Editing a nanobody against hydrogenase maturation protease

The target was hydrogenase maturation protease from Gammaproteobacteria: MKRVVIGIGSPLGADQAGWRVVEQLQQLQQLQQHHSIRDLDYLQLDRPGVALLQQMRGYQQVILVDAVLLGREEMEPVVLERSDLLQQSPSHFSTHATGIAETIALGVVLDELPQQLSLVGVPLFSVDAEFSTEAIQKAVNAVLNLLGMM

The starting nanobody, numbered sequentially rather than by an antibody scheme, was: QVQLVESGGGSVQAGGSLRLSCAASGYTSDEAIIGWFRQAPGKEREGVAALGVSDGKAYYADSVKGRFTVSLDNAKNTVYLQMNSLKPEDTALYYCAAIKLRGLGVQGLSFKFYWGQGTQVTVSA

Computed backbone of the complex, before any changes:
Amino acid sequence: MKRVVIGIGSPLGADQAGWRVVEQLQQLQQLQQHHSIRDLDYLQLDRPGVALLQQMRGYQQVILVDAVLLGREEMEPVVLERSDLLQQSPSHFSTHATGIAETIALGVVLDELPQQLSLVGVPLFSVDAEFSTEAIQKAVNAVLNLLGMM
Amino acid sequence: QVQLVESGGGSVQAGGSLRLSCAASGYTSDEAIIGWFRQAPGKEREGVAALGVSDGKAYYADSVKGRFTVSLDNAKNTVYLQMNSLKPEDTALYYCAAIKLRGLGVQGLSFKFYWGQGTQVTVSA
Repeated sequence: MKRVVIGIGSPLGADQAGWRVVEQLQQLQQLQQHHSIRDLDYLQLDRPGVALLQQMRGYQQVILVDAVLLGREEMEPVVLERSDLLQQSPSHFSTHATGIAETIALGVVLDELPQQLSLVGVPLFSVDAEFSTEAIQKAVNAVLNLLGMM
Repeated sequence: QVQLVESGGGSVQAGGSLRLSCAASGYTSDEAIIGWFRQAPGKEREGVAALGVSDGKAYYADSVKGRFTVSLDNAKNTVYLQMNSLKPEDTALYYCAAIKLRGLGVQGLSFKFYWGQGTQVTVSA
């Protein structure tokens, strides 16, 4: 089963949270002197937009990791699985639609979403907030759980 | 009121071409993904092509890639599907859809689909 963890972010402060999670996962892999992750790739992407759809092609499991703006203090990551991401409802058109949302919609249209797709959201209180070491670690644990490694 | 009207369907022999149009009103195509879908009798509706909002690029299902081309006329708010090298298995009712996006947040993602009535494409052997 070919799998990938994709950290999405930008160079701007706490918007690096998705990248930081991937970095810590890679460090854990190196420390374990173990190659049990032979079919697992790690990517860090800078605001990929809809190019994310192409990056997901060929993987059976994709875990996206990104910062999410909650407007409250929170350390627990938001974890959305495939069924959560595909839920359709009467909803508002967002002028700030992210590349993730558009990518998922295009994948739905084309039936090109991976069989297992998850989003791990690293919580931020506000756009100016620093990301917490604790929040990053909890997001790392959520990713490991989705990979079946906890 | 969002309305989508497909046209250009018809009958053609294998190897032929057709051009479908999707005219939108009450909604501009640069505010939503425009997708083309098809449904053959007894089968589920499947997507065949889409035009992205942020990049303006067309995306295709593997089954039609290289044969179908999507284009947009912003002035007419109309999306076209050029279908070349048609095969009998392309026979279906073709729909366009506008897919409005909602931003990413703790409640997850959601989309609103607006569908046209469909236009029949029949490809004979």

All structures and binding effects here are model predictions, and experiments might show something different.

The first round changed the binder's Asp55 to Ile. This CDR2 aspartate had rested against the target's Val50, near the like charge of Glu102. Predicted binding was far weaker, with no reliable pose, so the starting design remained the reference. Removing a possible repulsion was not enough; perhaps the loop needed a polar residue here.

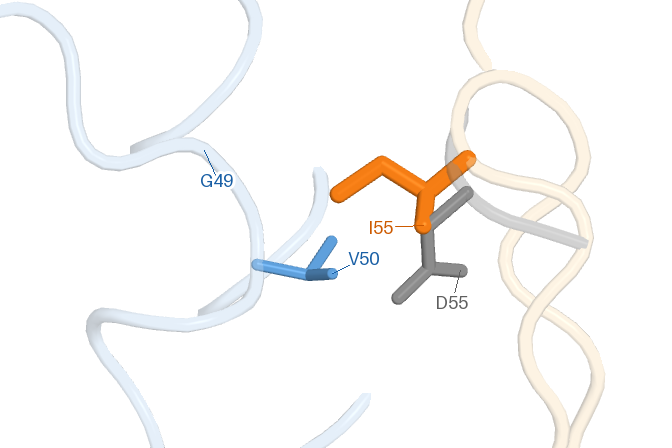
Asp55 to Ile near Gly49 and Val50, with the old side chain gray, the new one orange and target residues blue. These views use one predicted model apiece and draw its polar contacts as dashes; only those that persist from model to model count as bonds in the text.

Next came Leu104 to Asp in CDR3, where the leucine had touched the target's Ile100. The predicted effect was positive, and this became the reference. The binder shifted, and the aspartate found no lasting partner, so its contacts did not explain the gain.

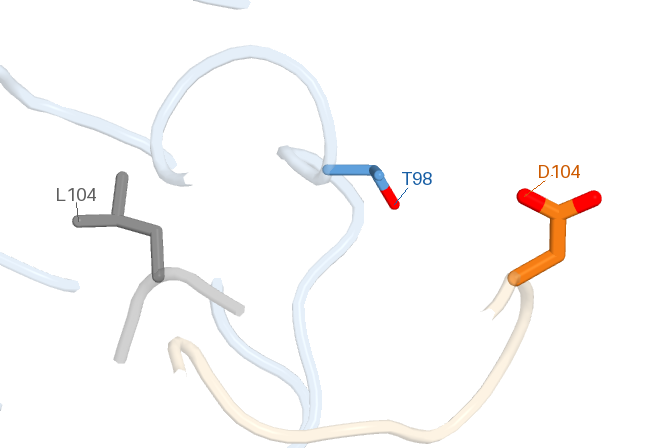
Leu104 to Asp near the target's Thr98, with the old binder overlaid on the new pose.

Round three changed Gly103 to Ile, at a CDR3 position without steady target contact. Predicted binding weakened, and the edit was dropped. The isoleucine only grazed the target's Thr98, perhaps too little to repay the lost flexibility, although the binder's Gly108 gained a backbone hydrogen bond to Ser91.

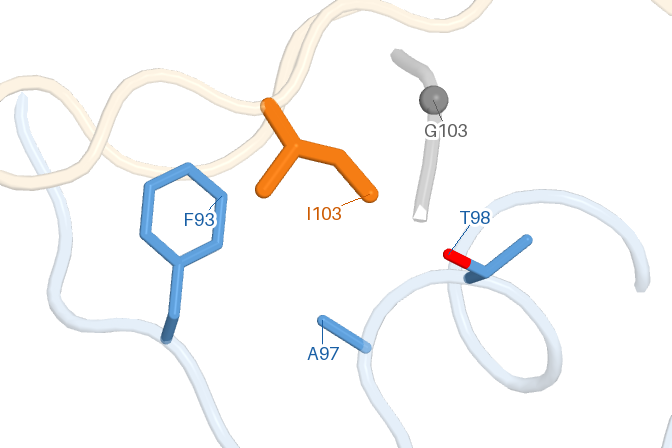
Gly103 to Ile near the target's Phe93, Ala97 and Thr98, with the old binder overlaid on the new pose.

Round four combined Val53 to Pro, Leu101 to Gly and Phe111 to Leu. Val53's backbone had hydrogen-bonded to the target's Glu102, Leu101 had leaned on that glutamate, and Phe111 had covered the target's Ile104 and Ala105. The predicted effect was strongly negative, and no dependable complex emerged. Proline lacks a backbone NH and the other edits reduced nonpolar surface, so any could have contributed.

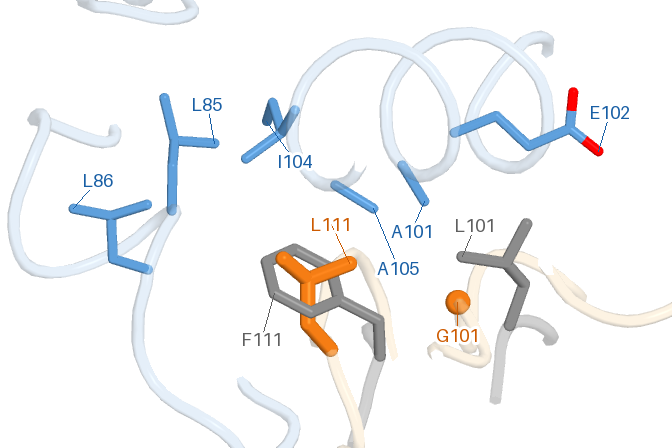
Phe111 to Leu and Leu101 to Gly near the target's Leu85, Glu102, Ile104 and Ala105.

Then came Tyr59 to Arg, Asp104 to Lys and Phe111 to Asn. Tyr59 had lain against the target's Leu106 and Phe111 against Ile104 and Ala105, while Asp104 had no steady partner. Predicted binding fell sharply, leaving the pose uncertain. Polar replacements for two aromatic rings probably suited this hydrophobic helix poorly.

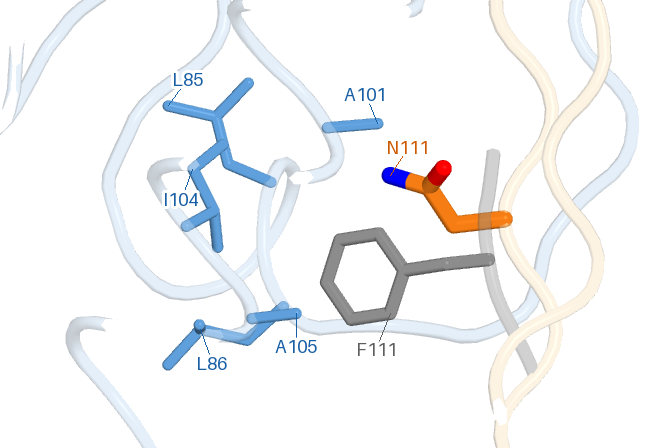
Phe111 to Asn near the target's Leu85, Leu86, Ile104 and Ala105.

Round six tried Ser54 to Gly, Leu101 to Pro and Asp104 to Glu. Ser54 had hydrogen-bonded to the target's Glu102 through backbone and side chain, Leu101 had touched the same residue, and Asp104 had remained free. The result was much weaker predicted binding, without a credible pose. Losing the hydroxyl or constraining CDR3 with proline could have been responsible.

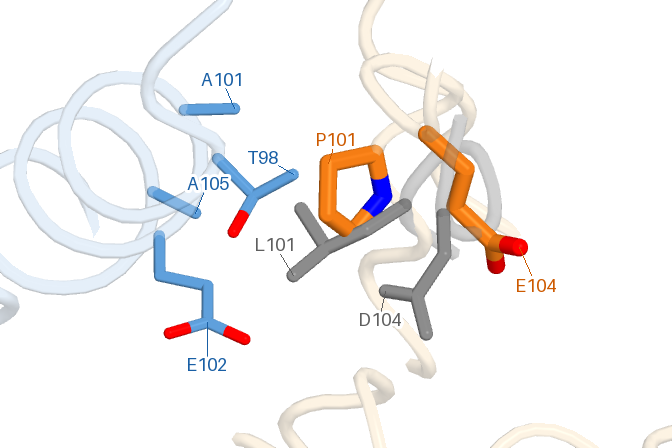
Leu101 to Pro and Asp104 to Glu near the target's Thr98, Ala101, Glu102 and Ala105.

Asp55 to Asn was then paired with Leu101 to Phe. Both old residues had sat by the target's Glu102, with Asp55 also touching Val50. The predicted effect was negative. Phenylalanine reached the target's Ala101 and Glu102, but asparagine only brushed Glu102, and the binder's Val53 and Ser54 lost their hydrogen bonds to it, possibly without enough compensation.

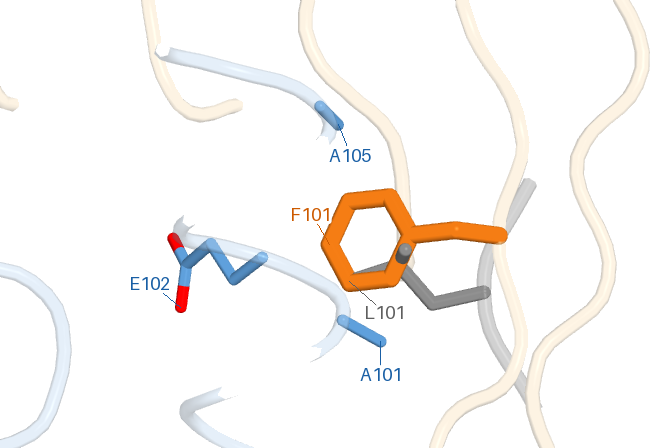
Leu101 to Phe near the target's Ala101, Glu102 and Ala105.

Round eight made Tyr59 to Leu and Val106 to Ser. The tyrosine had contacted the target's Leu106, and the valine had skimmed His92. Predicted binding was far weaker, and the binder could not be placed reliably. Both designs lacking Tyr59 had fared badly, suggesting that its ring mattered, though neither isolated it.

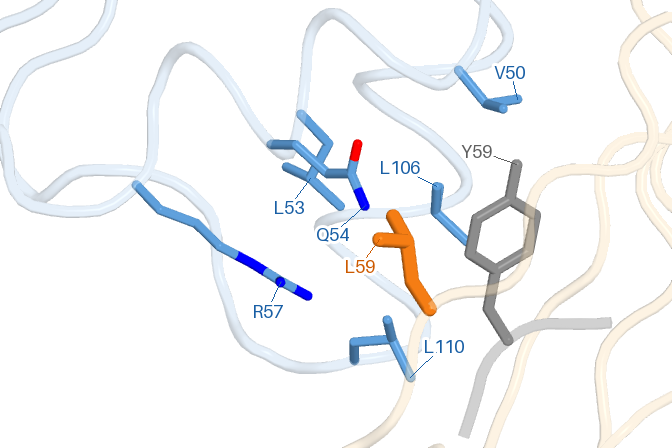
Tyr59 to Leu near the target's Val50, Arg57, Leu106 and Leu110.

The following edits were Ala50 to Val and Leu109 to Arg, at binder positions touching the target's Val109 and Ala101, respectively. Their predicted effect was severely negative, with no trustworthy pose. Valine may have crowded a close fit, or arginine may have brought charge into nonpolar surroundings.

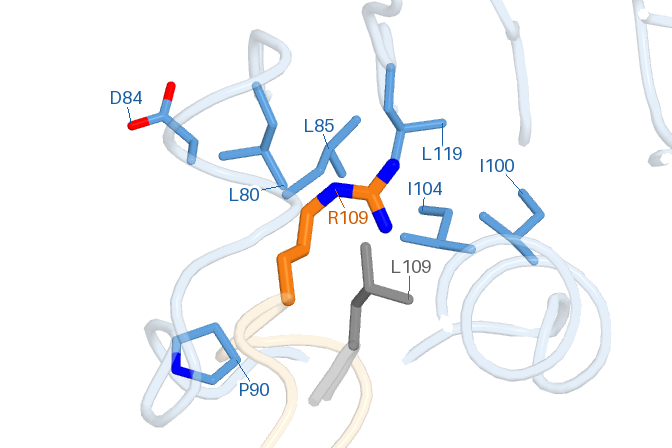
Leu109 to Arg near the target's Asp84, Leu85, Ile100 and Ile104, with the variant overlaid on the earlier pose.

Round ten joined Gln107 to Gly with Phe113 to Trp. The glutamine had lightly touched the target's His92 and Phe93, and the phenylalanine had rested on Val108. Predicted binding came out weaker. Glycine made no steady contact, while tryptophan kept Val108 and added Gln88; these contacts offered no clear explanation.

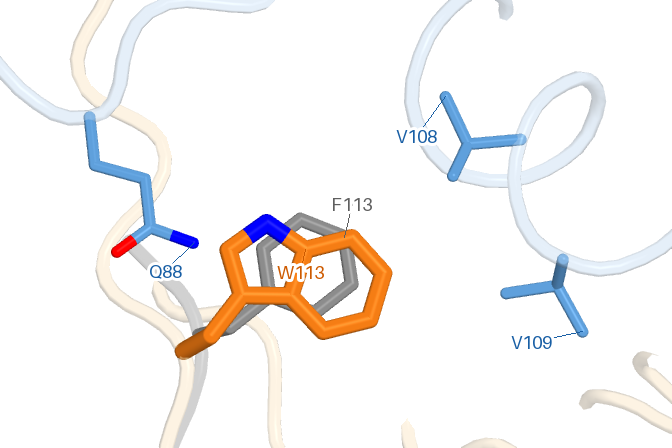
Phe113 to Trp near the target's Gln88, Val108 and Val109.

The reference, still carrying only the Asp104 edit, next received Gly103 to Ile, Val106 to Tyr and Leu109 to Trp. Gly103 had lacked a partner, Val106 had grazed the target's His92, and Leu109 had touched Ala101. Predicted binding was stronger, and all three were carried forward.

Ile103 met the target's Ala97 and Thr98, and Tyr106 met Leu69 and Leu70. Trp109 nestled among Leu85, Ala97, Ile100, Ala101 and Ile104 and hydrogen-bonded to Leu85's backbone, though the binder's Ile33 left Ala105. Broader hydrophobic packing probably helped. Since Ile103 alone had been unfavorable, the gain seemed to need one or both aromatic edits.

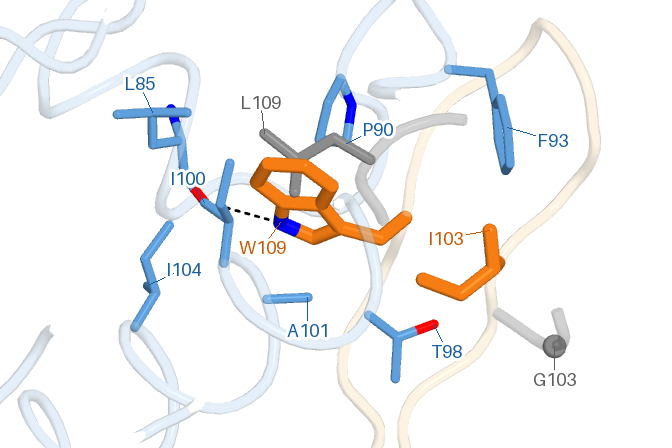
Leu109 to Trp and Gly103 to Ile near the target's Leu85, Thr98, Ile100 and Ile104.

Round twelve changed only Ser54 to Ile, at the serine hydrogen-bonded to the target's Glu102. The predicted effect was strongly negative, and no reliable pose remained. A bulky nonpolar group probably fitted badly beside the carboxylate, and it could not replace the hydroxyl's bond.

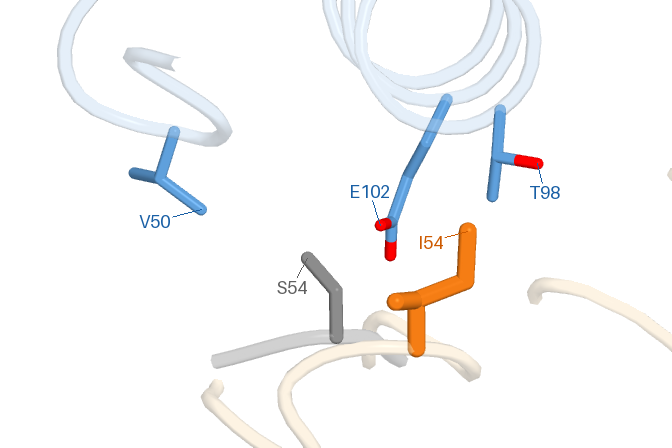
Ser54 to Ile near the target's Val50, Thr98 and Glu102.

Leu101 to Met and Gly108 to Ala followed. The leucine had contacted the target's Ala101 and Glu102, and the glycine had brushed Pro90, His92 and Phe93. Predicted binding was essentially unchanged, so the reference stayed. Methionine kept the leucine's partners, apparently as an adequate substitute, and alanine touched Ser91. The binder's Ile33 and Ile99 also regained contacts, without evident benefit.

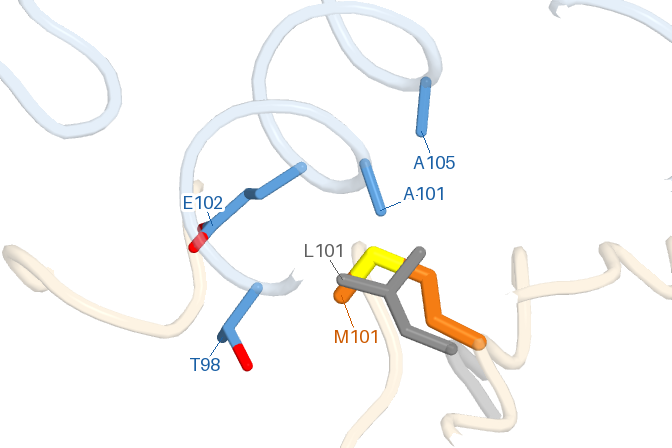
Leu101 to Met near the target's Thr98, Ala101, Glu102 and Ala105.

Round fourteen combined Val53 to Thr, Tyr106 to Leu and Ser110 to Thr. Val53's backbone had bonded to the target's Glu102, Tyr106 had lain on Leu69 and Leu70, and Ser110 on Gln88. Predicted binding weakened. Thr53 added a hydrogen bond to Glu102 and Thr110 met Ser89, but Leu106 made only glancing contacts and Trp109 lost its bond to the target's Leu85. Those losses may have outweighed the gain.

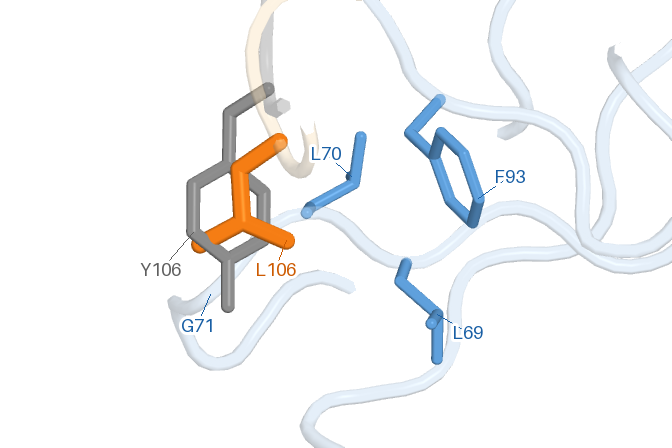
Tyr106 to Leu near the target's Leu69, Leu70, Gly71 and Phe93.

Next was Ile103 to Phe, where isoleucine had touched the target's Ala97 and Thr98. The predicted effect was neutral, and the edit was not kept. The ring additionally reached Ala101, and the binder's Gln107 gained a backbone bond to Ser91. Either hydrophobic side chain seemed sufficient here.

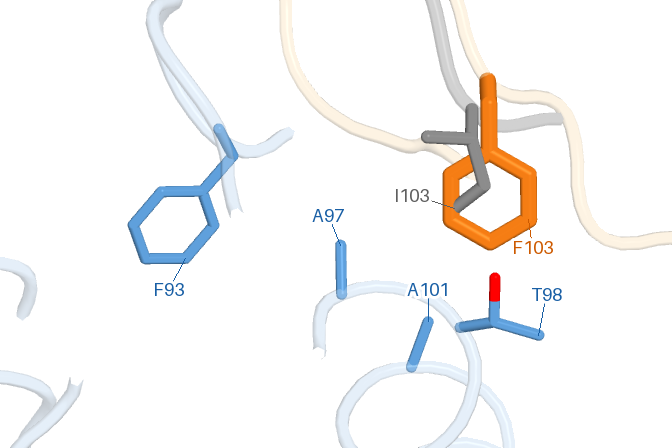
Ile103 to Phe near the target's Phe93, Ala97, Thr98 and Ala101.

Round sixteen paired Gly52 to Ile with Gln107 to Gly. Gly52 had skimmed the target's Glu102 and Leu106, and Gln107 the loop from Ser89 to His92. The predicted effect was positive, giving a new reference. Ile52 packed against the target's Val50 and Glu102, Gly107 brushed Phe93, Ser94 and Ala97, and the binder's Trp109 and Phe113 gained contacts with Ser89 and Val108. The added packing may have offset the loss of the Val53 and Ser54 backbone bonds and of Ile33's contact with Leu106. Neither edit could be credited alone.

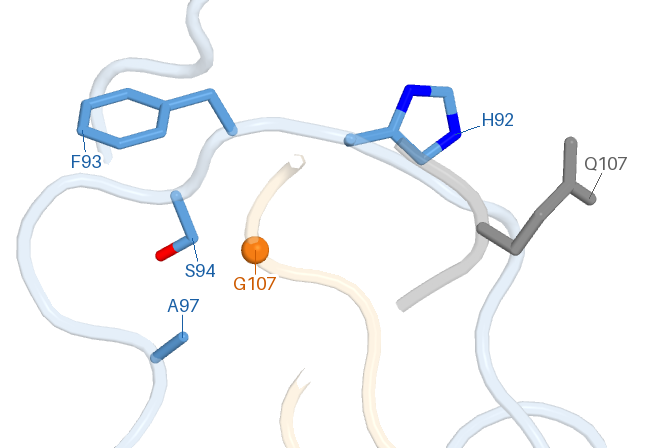
Gln107 to Gly near the target's His92, Phe93, Ser94 and Ala97, with the old binder overlaid on the new pose.

Then came Trp109 to Val. The tryptophan had filled the space around the target's Leu85, Ile100 and Ile104, with hydrogen bonds to Leu85 and Ser89. Predicted binding was much weaker. Valine retained only Ala101, and extra contacts from the binder's Leu101 and Tyr106 did not compensate. It was presumably too short to fill the pocket.

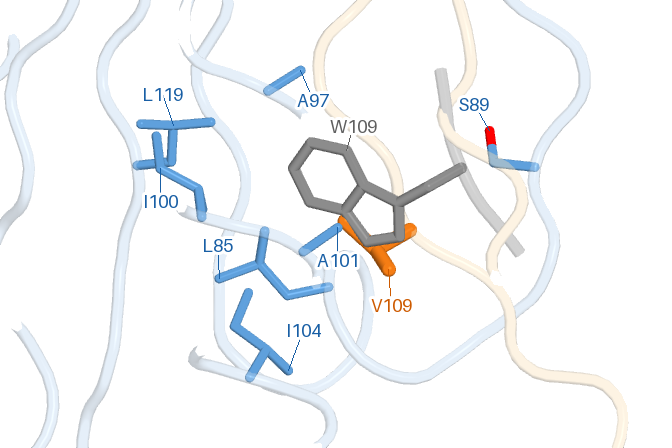
Trp109 to Val near the target's Leu85, Ser89, Ile100 and Ile104.

Round eighteen made Lys57 to Gly, Leu101 to Ile and Ser110 to Thr. Lys57 had no steady partner, Leu101 had touched the target's Ala101, and Ser110 its Gln88. Predicted binding hardly moved, and the reference stood. Gly57 remained free, Ile101 added Glu102, and Thr110 kept Gln88. Elsewhere, extra packing by the binder's Ile33 may have been offset by its Glu31 approaching the like charge of Glu102.

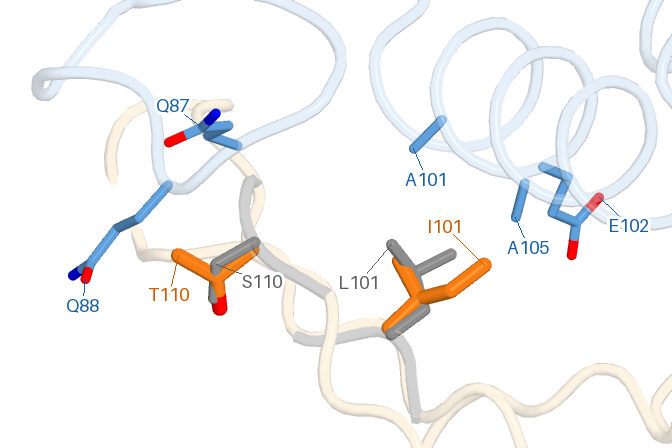
Leu101 to Ile and Ser110 to Thr near the target's Gln88, Ala101, Glu102 and Ala105.

The best design came from round sixteen and carried Gly52 to Ile, Gly103 to Ile, Leu104 to Asp, Val106 to Tyr, Gln107 to Gly and Leu109 to Trp. Its predicted binding was far stronger than at the start, with moderate confidence in the interface: QVQLVESGGGSVQAGGSLRLSCAASGYTSDEAIIGWFRQAPGKEREGVAALIVSDGKAYYADSVKGRFTVSLDNAKNTVYLQMNSLKPEDTALYYCAAIKLRIDGYGGWSFKFYWGQGTQVTVSA

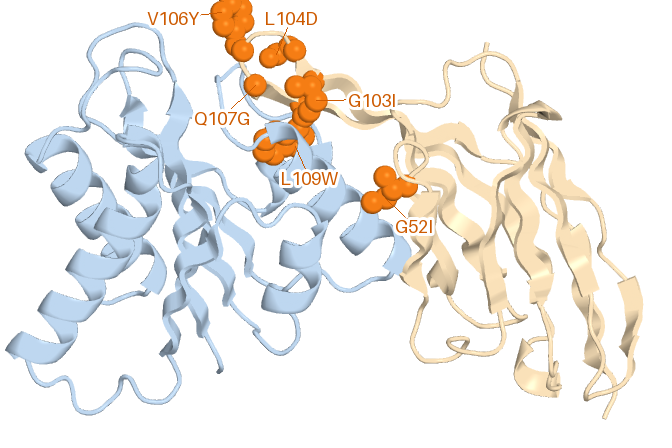
The final complex, with the target pale blue, the binder pale orange and the changed side chains as orange spheres.

Against this target, the predictions favored hydrophobic coverage of the helix from Ala97 to Val109. On the binder, the clearest preference was for a large side chain at 109, where tryptophan both filled a pocket and hydrogen-bonded to Leu85's backbone. Aromatic Phe111 and Tyr59 covered more of the helix, and Ile52 reached the target's Val50, although none was tested alone. Position 101 tolerated Leu, Met or Ile, and 103 took Ile or Phe once Tyr106 and Trp109 were present.

Polar contacts bordered this core. In the final model, the binder's Asp104 hydrogen-bonded to the target's Ser91, Tyr106 paired its backbone with His92 and Phe93, and Asp62 formed a salt bridge with Arg57. The predictions argued against isoleucine at binder positions 54 and 55, against shrinking Trp109, and, less directly, against putting polar or charged side chains at 59, 109 or 111.